Client: The target is a DUF2267 domain-containing protein from Halomonadaceae, and the binder is a nanobody. Residues are numbered sequentially along each chain.
Target sequence: MSDNGLEVFDRTLHTTHVWLDDVMQDTDASRQTAWHLLGTVLRNLRDCLPTSLTAHLGAQLPLLLRGAFFERWQPSEQPERTRHQETFLQRVDEEMAKTKQDIDPATATRAVFATLARHIDSGQVEKVKGSLHKELVALW
Starting binder sequence: DVQLQESGGGLVQAGGSLRLSCAASGSISSLRMMGWWRQAPGKEREFVARIWKGGSTYLADSVKGRFTISIDSAENTLALQMNRLKPEDTAVYYCFAWNGRNYWGQGTQVTVSS

The two are predicted to dock like this:
């Protein structure tokens, strides 16, 4: 039971830690690094999706990760023209480089996608994959 | 601005081996990632292998177990060792580097005869 008194805080923290643990296990990263990987990969995935799919995916994310997912979102720019695996990975690395993270962006991406597949409704996951270039689907 | 120059391409019989090298104009240690892509006639450019600054490597499924990517810090070169070559490996091989910007070499031809 949390000393803070609001069950929504306890629930969102618990659920967020479950997602962080999954990413940490797959990447051998610290918890703080796993948080950066989750946010970075989720925001880059967001930018590859049609706006309606972005909204639907966001609705299934844990509350705290949903906030990170929509951070700096520019819906009028979606979906982005760069949908190939290498371009996606370079964008992930751009954000990771700013926080001096040296994890292979393909490894980070696979870990976050595996975490999505584990926790998000399978029908929603298939809709997301269906909207992506085949090279990005290969990271699932 | 980084300049990349490939060498080591050529004609080789199926089942043979070839080693590609890529020299960088600046220190390789300043780059975040280097790798190899290839393009066969009439096809899109295809990822082959990459090596991350920390030494982590990733290879395309089509070349896993046959190709090895490495960096020689003393020679300031990226290498791709290609073993058990197949005719479908025939392509122009491009050296690639990433440090917040993309850098591409001019390419070197690899031809695998059956």
């Amino acid at each position: 039971m949390s000393d803070n008194g609001l069950e929504v805080f306890d629930r969102t923290l618990h659920t967020t830690h479950v997602w962080l643990d999954d990413v940490m296990q797959d990447t051998d990263a610290s918890r703080q690094t796993a948080w950066h990987l989750l946010g970075t990969v989720l925001r880059n995935l967001r930018d590859c999706l049609p706006t309606s799919l972005t909204a639907h995916l966001g609705a299934q994310l844990p509350l705290l990760l949903r906030g990170a997912f929509f951070e700096r979102w520019q819906p009028s720019e979606q979906p982005e023209r760069t949908r190939h695996q290498e371009t996606f990975l370079q964008r992930v690395d751009e954000e990771m480089a700013k926080t001096k993270q040296d994890i292979d962006p393909a490894t980070a991406t696979r870990a976050v996608f595996a975490t999505l597949a584990r926790h998000i409704d399978s029908g929603q996951v298939e809709k997301v994959k269906g909207s992506l270039h085949k090279e990005l689907v290969a990271l699932w | 601005d980084v300049q990349l120059q490939e060498s080591g391409g050529g004609l080789v019989q199926a089942g043979g081996s070839l080693r590609l090298s890529c020299a960088a104009s600046g220190s390789i240690s300043s780059l975040r990632m280097m790798g190899w892509w290839r393009q066969a006639p009439g096809k899109e450019r295809e990822f082959v292998a990459r090596i991350w600054k920390g030494g982590s490597t990733y290879l395309a499924d089509s070349v896993k177990g046959r190709f090895t990517i490495s960096i020689d810090s003393a020679e300031n070169t990226l290498a791709l060792q290609m073993n058990r070559l197949k005719p479908e490996d025939t392509a122009v091989y491009y050296c690639f580097a990433w440090n917040g910007r993309n850098y591409w070499g001019q390419g070197t031809q690899v031809t695998v005869s059956s």
Structures and binding verdicts alike are computed predictions, with no experiment behind them.

Client: Round one is Tyr58→Asn. Tyr58 sits in the binder's CDR2 and only grazes the target's Gln85. Does the Tyr58→Asn variant enhance binding of the binder to the target?

Consultant: No, it is predicted to reduce binding, so the starting design remains the running best. The model no longer settles on a trustworthy placement for the complex, which leaves no contacts to read for Asn58. One possible reason is that asparagine gives up the tyrosine's large aromatic ring, but the contacts cannot confirm it.

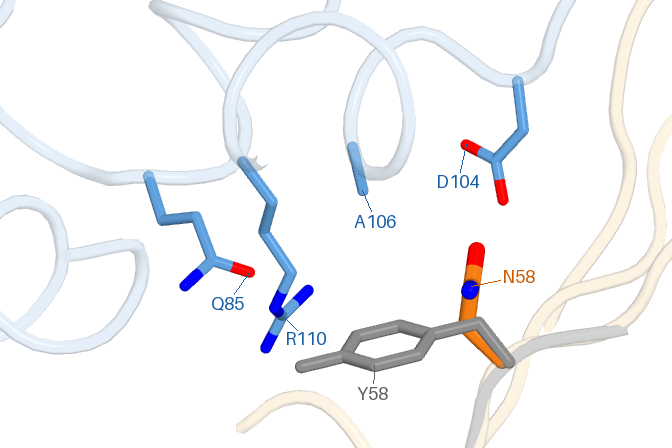
Close-up of Tyr58→Asn, with the old side chain in gray, the new one in orange and the target's Gln85, Asp104, Ala106 and Arg110 in blue. Here and below, any dashes link polar atoms that lie close in one sampled model; the discussion ignores those that don't recur across predictions.

Client: Next is Ser56→Arg, also in CDR2. Ser56 has only a marginal contact with the target's Asp104. Would this swap make the binder better?

Consultant: Probably not; the prediction is worse, and Ser56 stays. On charge alone, a positive arginine near a negative aspartate looks attractive. Yet the modelled complex loses its reliable placement, so no pairing between Arg56 and Asp104 can be claimed. Arginine is much bulkier than serine, which may be the trouble, but the contacts don't settle it.

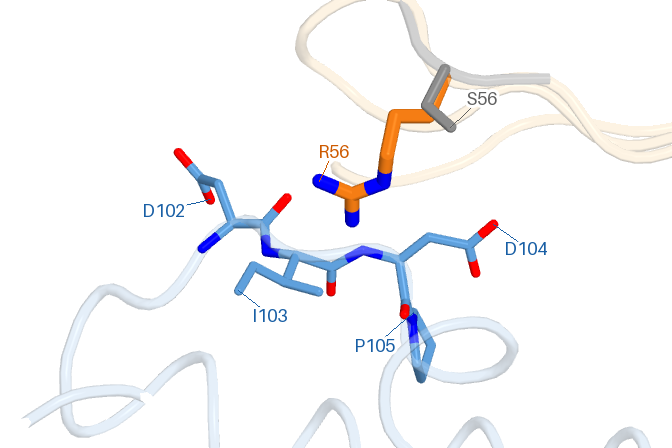
Close-up of Ser56→Arg, with the target's Asp102, Ile103, Asp104 and Pro105.

Client: Now Arg50→His. Arg50 is a CDR2 residue that forms a salt bridge with the target's Glu86. Does the variant bind the target less well than the running best?

Consultant: No, it is predicted to bind better, and His50 is carried forward. The salt bridge goes. In its place His50 hydrogen-bonds to the target's Gln85 and packs against both Gln85 and Glu86. Elsewhere, the binder's Tyr58 now packs on the target's Ala138, while Trp52 loses its packing on Asp104. A plausible reading is that histidine, smaller than arginine but still polar and aromatic, can make close contact here without needing a full charge pair.

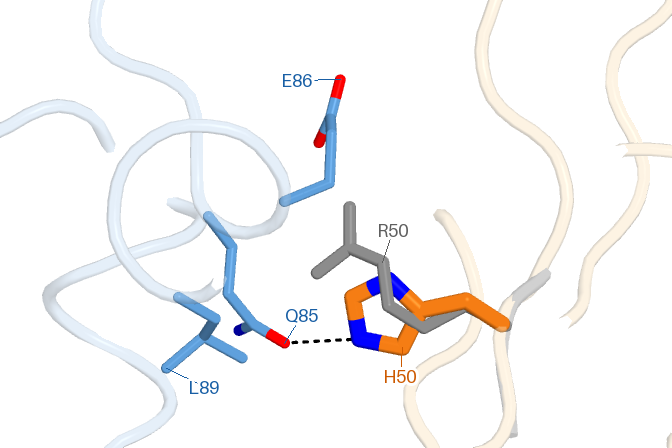
Close-up of Arg50→His, with the target's Gln85, Glu86 and Leu89.

Client: Back to position 56, this time Ser56→Asn. With His50 in place, Ser56 hydrogen-bonds to the target's Asp104 through both its backbone and its side chain. Does the Ser56→Asn variant enhance binding?

Consultant: No, the prediction is far worse, and serine is kept. The complex again has no dependable placement, so neither of those hydrogen bonds can be assumed to survive. Asparagine is polar and can hydrogen-bond too, so lost polarity is not the explanation. Its larger size may matter, as it may for arginine, but that is only an inference.

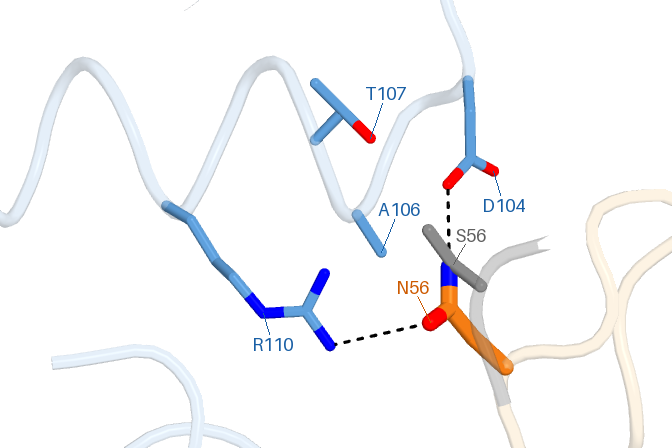
Close-up of Ser56→Asn, with the target's Asp104, Ala106, Thr107 and Arg110.

Client: On to CDR3 and Asn102→His. Asn102 lies at the edge of the interface, with slight contact to the target's Gln90. Would this swap make the binder better?

Consultant: Probably not; it is predicted to be worse, and Asn102 stays. The model offers no firm position for the variant, so what His102 would touch is unknown. Histidine brings a bulkier ring to a spot where the original residue has little contact, and that may be unwelcome. The contacts themselves don't explain the result.

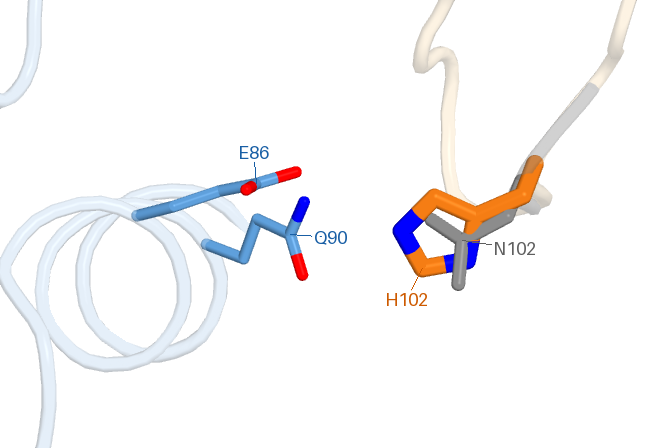
Close-up of Asn102→His, with the target's Glu86 and Gln90.

Client: The same position, then, with Asn102→Tyr. The starting point is the same slight contact with the target's Gln90. Does this variant bind less well than the running best?

Consultant: Yes, far less well by prediction, so asparagine remains. Once more the modelled complex cannot be placed with confidence. Tyrosine is larger still than histidine, so the two results are consistent with a limit on bulk at position 102, though without a reliable placement that stays a guess.

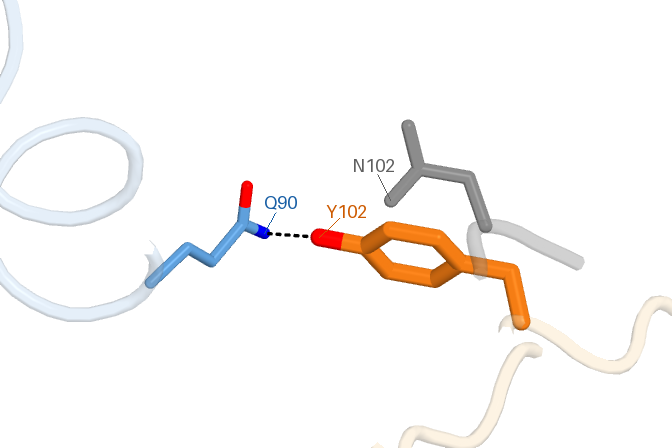
Close-up of Asn102→Tyr, with the target's Gln90.

Client: Gly55→Ala is next, at a CDR2 glycine that just reaches the target's Asp104. Does the Gly55→Ala variant enhance binding?

Consultant: Yes, the predicted improvement is large, and Ala55 joins His50 in the running best. Ala55 itself has no steady contact with the target. What changes is the binder's whole placement. Met33 now packs on the target's Pro105, Arg45 forms a salt bridge with Glu86, and Phe47 packs on Gln85. In exchange, Arg32 no longer packs on Asp93, and His50 loses its contacts with Gln85. The benefit therefore looks indirect. Alanine gives the backbone less freedom than glycine, which may favor a better loop shape, but the contacts can't prove that.

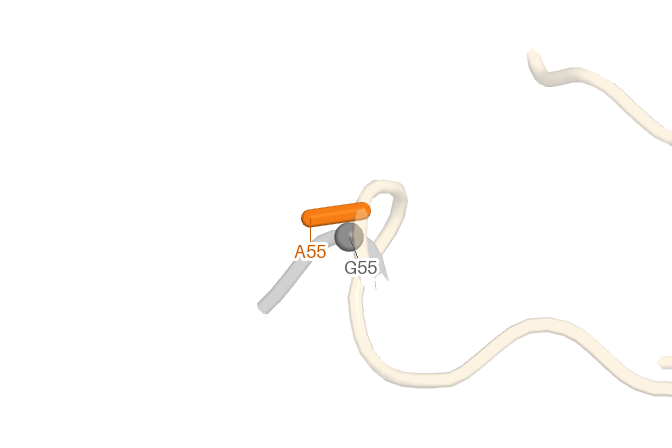
Close-up of Gly55→Ala, where no target residue is close enough to be drawn.

Client: With the binder shifted, Tyr58→Asn comes up again. Tyr58 now hydrogen-bonds to the target's Arg110 and to the backbone of Ala138, and packs on Arg110 and Leu139. Would the swap make the binder better?

Consultant: Probably, yes; the prediction is better, and Asn58 is carried forward. It hydrogen-bonds to the target's Gln85 and Arg110 and packs on Ala106. The binder's Arg32 also regains its packing on Asp93, while Arg45 loses its salt bridge with Glu86 and Trp104 its packing on that same residue. A short polar side chain seems to suit the polar pair of Gln85 and Arg110. The same swap is predicted to hurt the starting design, so its value depends on the surrounding binder.

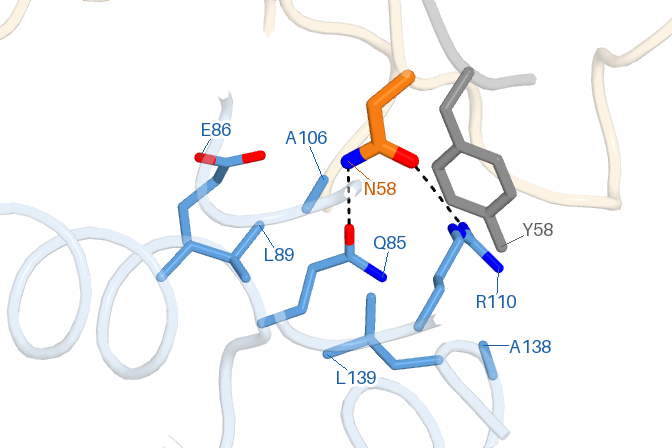
Close-up of Tyr58→Asn in the updated design, with the target's Gln85, Glu86, Leu89, Ala106, Arg110, Ala138 and Leu139.

Client: Position 50 again, with His50→Tyr. In the running best, His50 hydrogen-bonds to the target's Glu86 and Asp104 and packs on Glu86. Does the variant bind less well?

Consultant: Yes, less well by prediction, so histidine stays. Tyr50 is hardly idle: it packs on the target's Leu89, Asp104 and Ala106, and hydrogen-bonds to Asp104 and to the backbone of Ala106. Met33, Glu44 and Arg45 of the binder gain contacts too. But Asn58 loses its hydrogen bond to Gln85 and its packing on Ala106, and Arg32 stops packing on Asp93. Tyrosine's extra bulk probably costs its neighbors more than it earns.

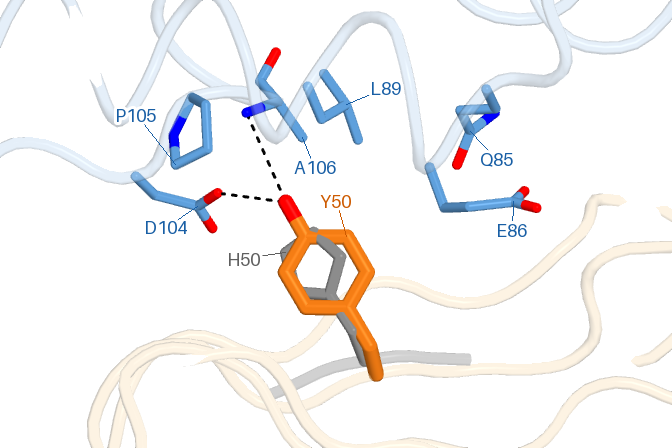
Close-up of His50→Tyr, with the target's Gln85, Glu86, Leu89, Asp104, Pro105 and Ala106.

Client: What about Ser56→Leu? Ser56 hydrogen-bonds to the target's Asp104 and packs against it. Does the Ser56→Leu variant enhance binding?

Consultant: No, it is predicted to reduce binding, and the swap is dropped. Leu56 still packs on Asp104, but the hydrogen bond is gone. The likely reason is simple: leucine's side chain is greasy and cannot hydrogen-bond, so it makes a poor partner for a charged aspartate.

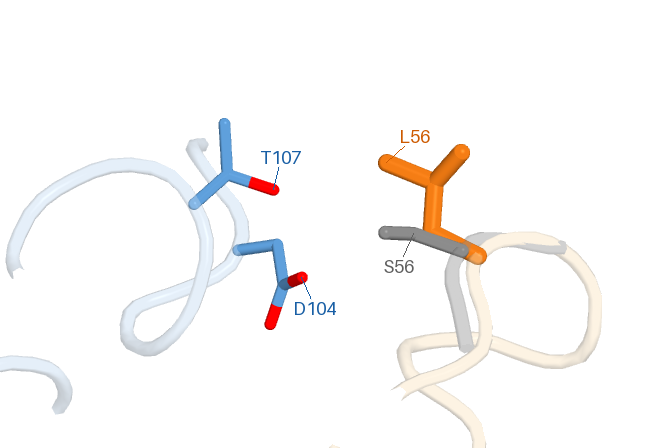
Close-up of Ser56→Leu, with the target's Asp104 and Thr107.

Client: In CDR1, consider Arg32→Lys. Arg32 packs on the target's Asp93 and forms a salt bridge with it. Would this swap make the binder better?

Consultant: Probably not; it looks worse by prediction, so arginine is retained. Lys32 keeps both the packing and the salt bridge, and the binder's Trp37 and Trp104 even gain packing, on the target's Glu135 and Glu86. The listed contacts therefore don't explain the drop. Arginine spreads its charge over a broader, flatter group than lysine does, and that may count for something here.

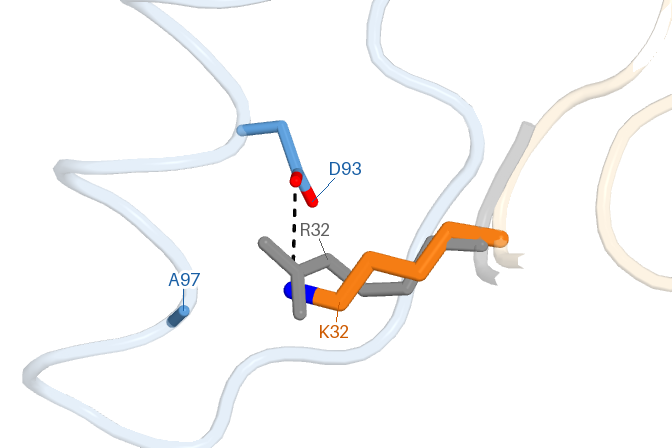
Close-up of Arg32→Lys, with the target's Asp93 and Ala97.

Client: And Arg32→Tyr, which puts an aromatic ring where Arg32 packs on and pairs with the target's Asp93? Does this variant bind less well than the running best?

Consultant: Yes, far less well by prediction, and Arg32 holds its place. The variant complex has no reliable modelled placement, so Tyr32's contacts are unknown. Tyrosine carries no positive charge to pair with Asp93, which is the likeliest reason for the fall.

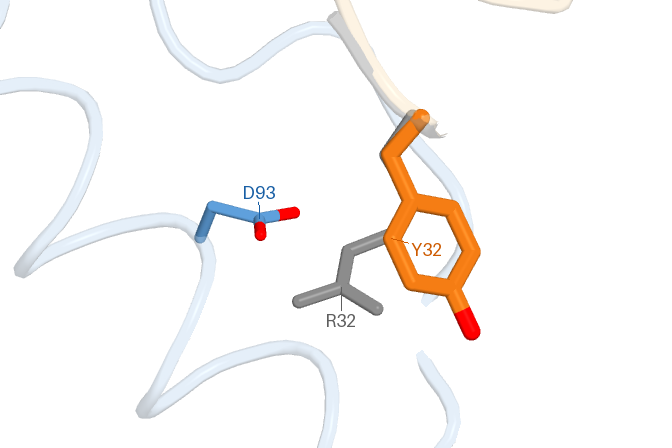
Close-up of Arg32→Tyr, with the target's Asp93.

Client: Asn102→Ser returns to CDR3. In the running best, Asn102 hydrogen-bonds to the target's Gln90. Does the Asn102→Ser variant enhance binding?

Consultant: No, it is predicted to reduce binding, and asparagine is kept. Ser102 makes the same hydrogen bond to Gln90, so the contacts don't account for the loss. Serine is shorter, and may simply fill the spot less well.

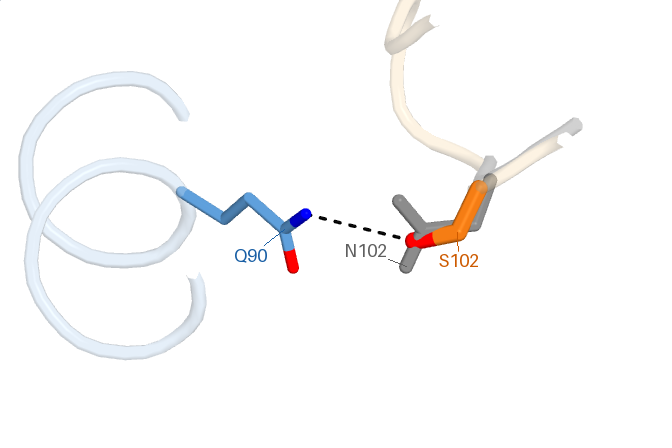
Close-up of Asn102→Ser, with the target's Gln90.

Client: Trp98→Tyr exchanges one CDR3 aromatic for another. Trp98 packs on the target's Gln90 and Glu94 and hydrogen-bonds to Asp93. Would it make the binder better?

Consultant: Probably not; the prediction is worse, and Trp98 stays. Tyr98 keeps the hydrogen bond to Asp93 and packs on Gln90 and Asp93, but no longer on Glu94. The binder also shifts. Trp37 trades its packing on Glu86 for Gln85 and Glu135, and Arg45 gains a hydrogen bond to His84, while Arg32 loses its packing on Asp93 and Phe47 its packing on Gln85. Tyrosine's smaller ring probably covers this surface less fully.

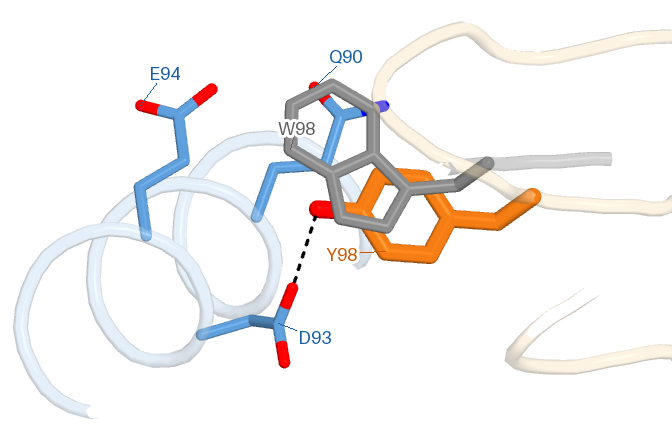
Close-up of Trp98→Tyr, with the target's Gln90, Asp93 and Glu94.

Client: Then Met33→Glu in CDR1, where Met33 packs on the target's Pro105. Does the variant bind less well?

Consultant: Yes, far less well by prediction, so methionine remains. No dependable placement emerges for the complex. Glutamate replaces an uncharged side chain with a negative one, close to a target surface already rich in acids such as Glu86, Asp93 and Asp104. Repulsion is a reasonable inference.

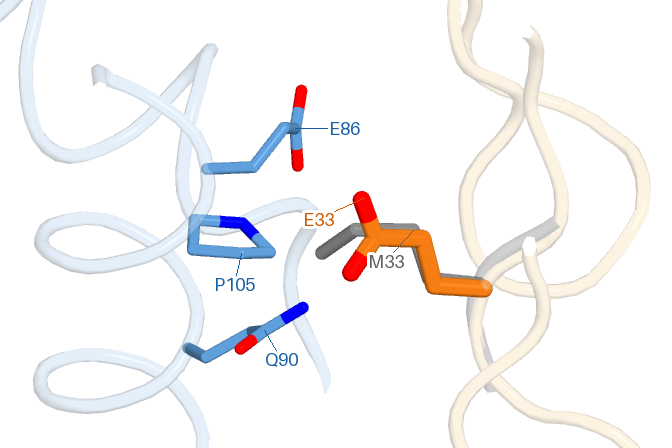
Close-up of Met33→Glu, with the target's Glu86, Gln90 and Pro105.

Client: Leu59→Ile is a subtle one, at a CDR2 residue that scarcely meets the target's Arg110. Does the Leu59→Ile variant enhance binding?

Consultant: No, binding is predicted to be about the same, so the swap is not carried forward. Ile59 has no steady contact with the target. Arg45 gains a salt bridge with Glu86, and the binder's Lys64 no longer sits near the like-charged Arg110, yet neither change lifts the prediction. Leucine and isoleucine are equally greasy and equal in size, so a neutral result at the interface's edge is unsurprising.

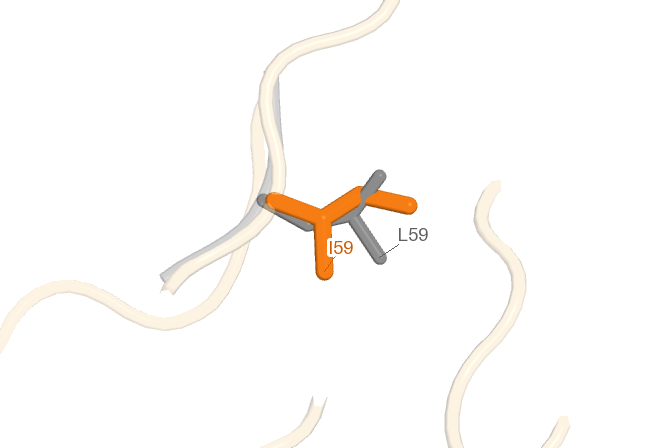
Close-up of Leu59→Ile, where no target residue is close enough to be drawn.

Client: Phe96→Val, in CDR3: Phe96 packs on the target's Glu86. Would this swap make the binder better?

Consultant: Probably not; it looks far worse by prediction, and Phe96 stays. Val96 has no steady contact with the target, and new packing of Met33 on Gln90 doesn't compensate. Valine is smaller and lacks the aromatic ring, so it probably cannot reach or cover Glu86 in the same way.

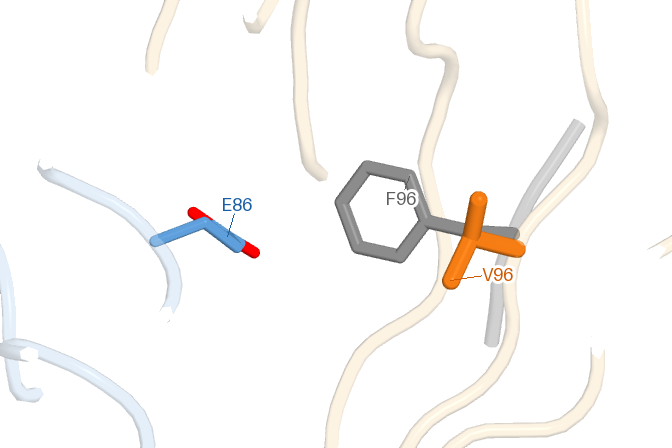
Close-up of Phe96→Val, with the target's Glu86.

Client: Where do the rounds end up?

Consultant: The overall best carries three swaps, Arg50→His, Gly55→Ala and Tyr58→Asn, and is predicted to be far better than the start.
Final binder sequence: DVQLQESGGGLVQAGGSLRLSCAASGSISSLRMMGWWRQAPGKEREFVAHIWKGASTNLADSVKGRFTISIDSAENTLALQMNRLKPEDTAVYYCFAWNGRNYWGQGTQVTVSS

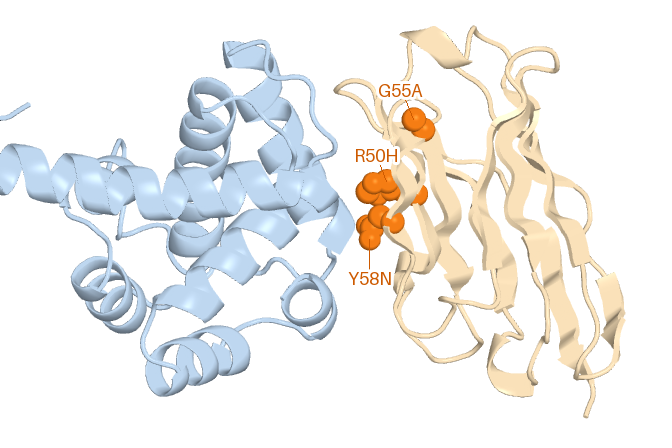
The whole final complex, target in pale blue and binder in pale orange, with the side chains that differ from the start, at positions 50, 55 and 58, as orange spheres.

Client: So what does this target want from a binder?

Consultant: The predictions favor a binder that answers an acidic, polar surface. At position 32 they favor arginine, which pairs with the target's Asp93; lysine looks worse despite the same charge, and tyrosine far worse. In CDR3, they favor a large aromatic at 98, with tryptophan ahead of tyrosine over Gln90, Asp93 and Glu94, and phenylalanine rather than valine at 96, against Glu86.

In CDR2, position 50 favors histidine, a mid-sized polar ring, over arginine or tyrosine. Position 56 favors small, polar serine beside Asp104; arginine, asparagine and leucine all look worse. Asparagine at 58 suits Gln85 and Arg110, but only in the design that already has His50 and Ala55. Ala55 helps without a steady contact of its own, so it is best treated as a matter of loop shape.

Asparagine is favored at 102, near Gln90, over histidine, tyrosine and serine, though the reason is unclear. Trp52, packed around Asp104 and Pro105, and Lys53, in a salt bridge with Asp102, also look useful, but neither is varied here.

What to avoid, on these predictions, is a negative charge at 33, the loss of positive charge at 32, bulk at 56 and the loss of the aromatic ring at 96. A swap that fails in one design may also deserve another look once the binder's placement changes, as position 58 suggests.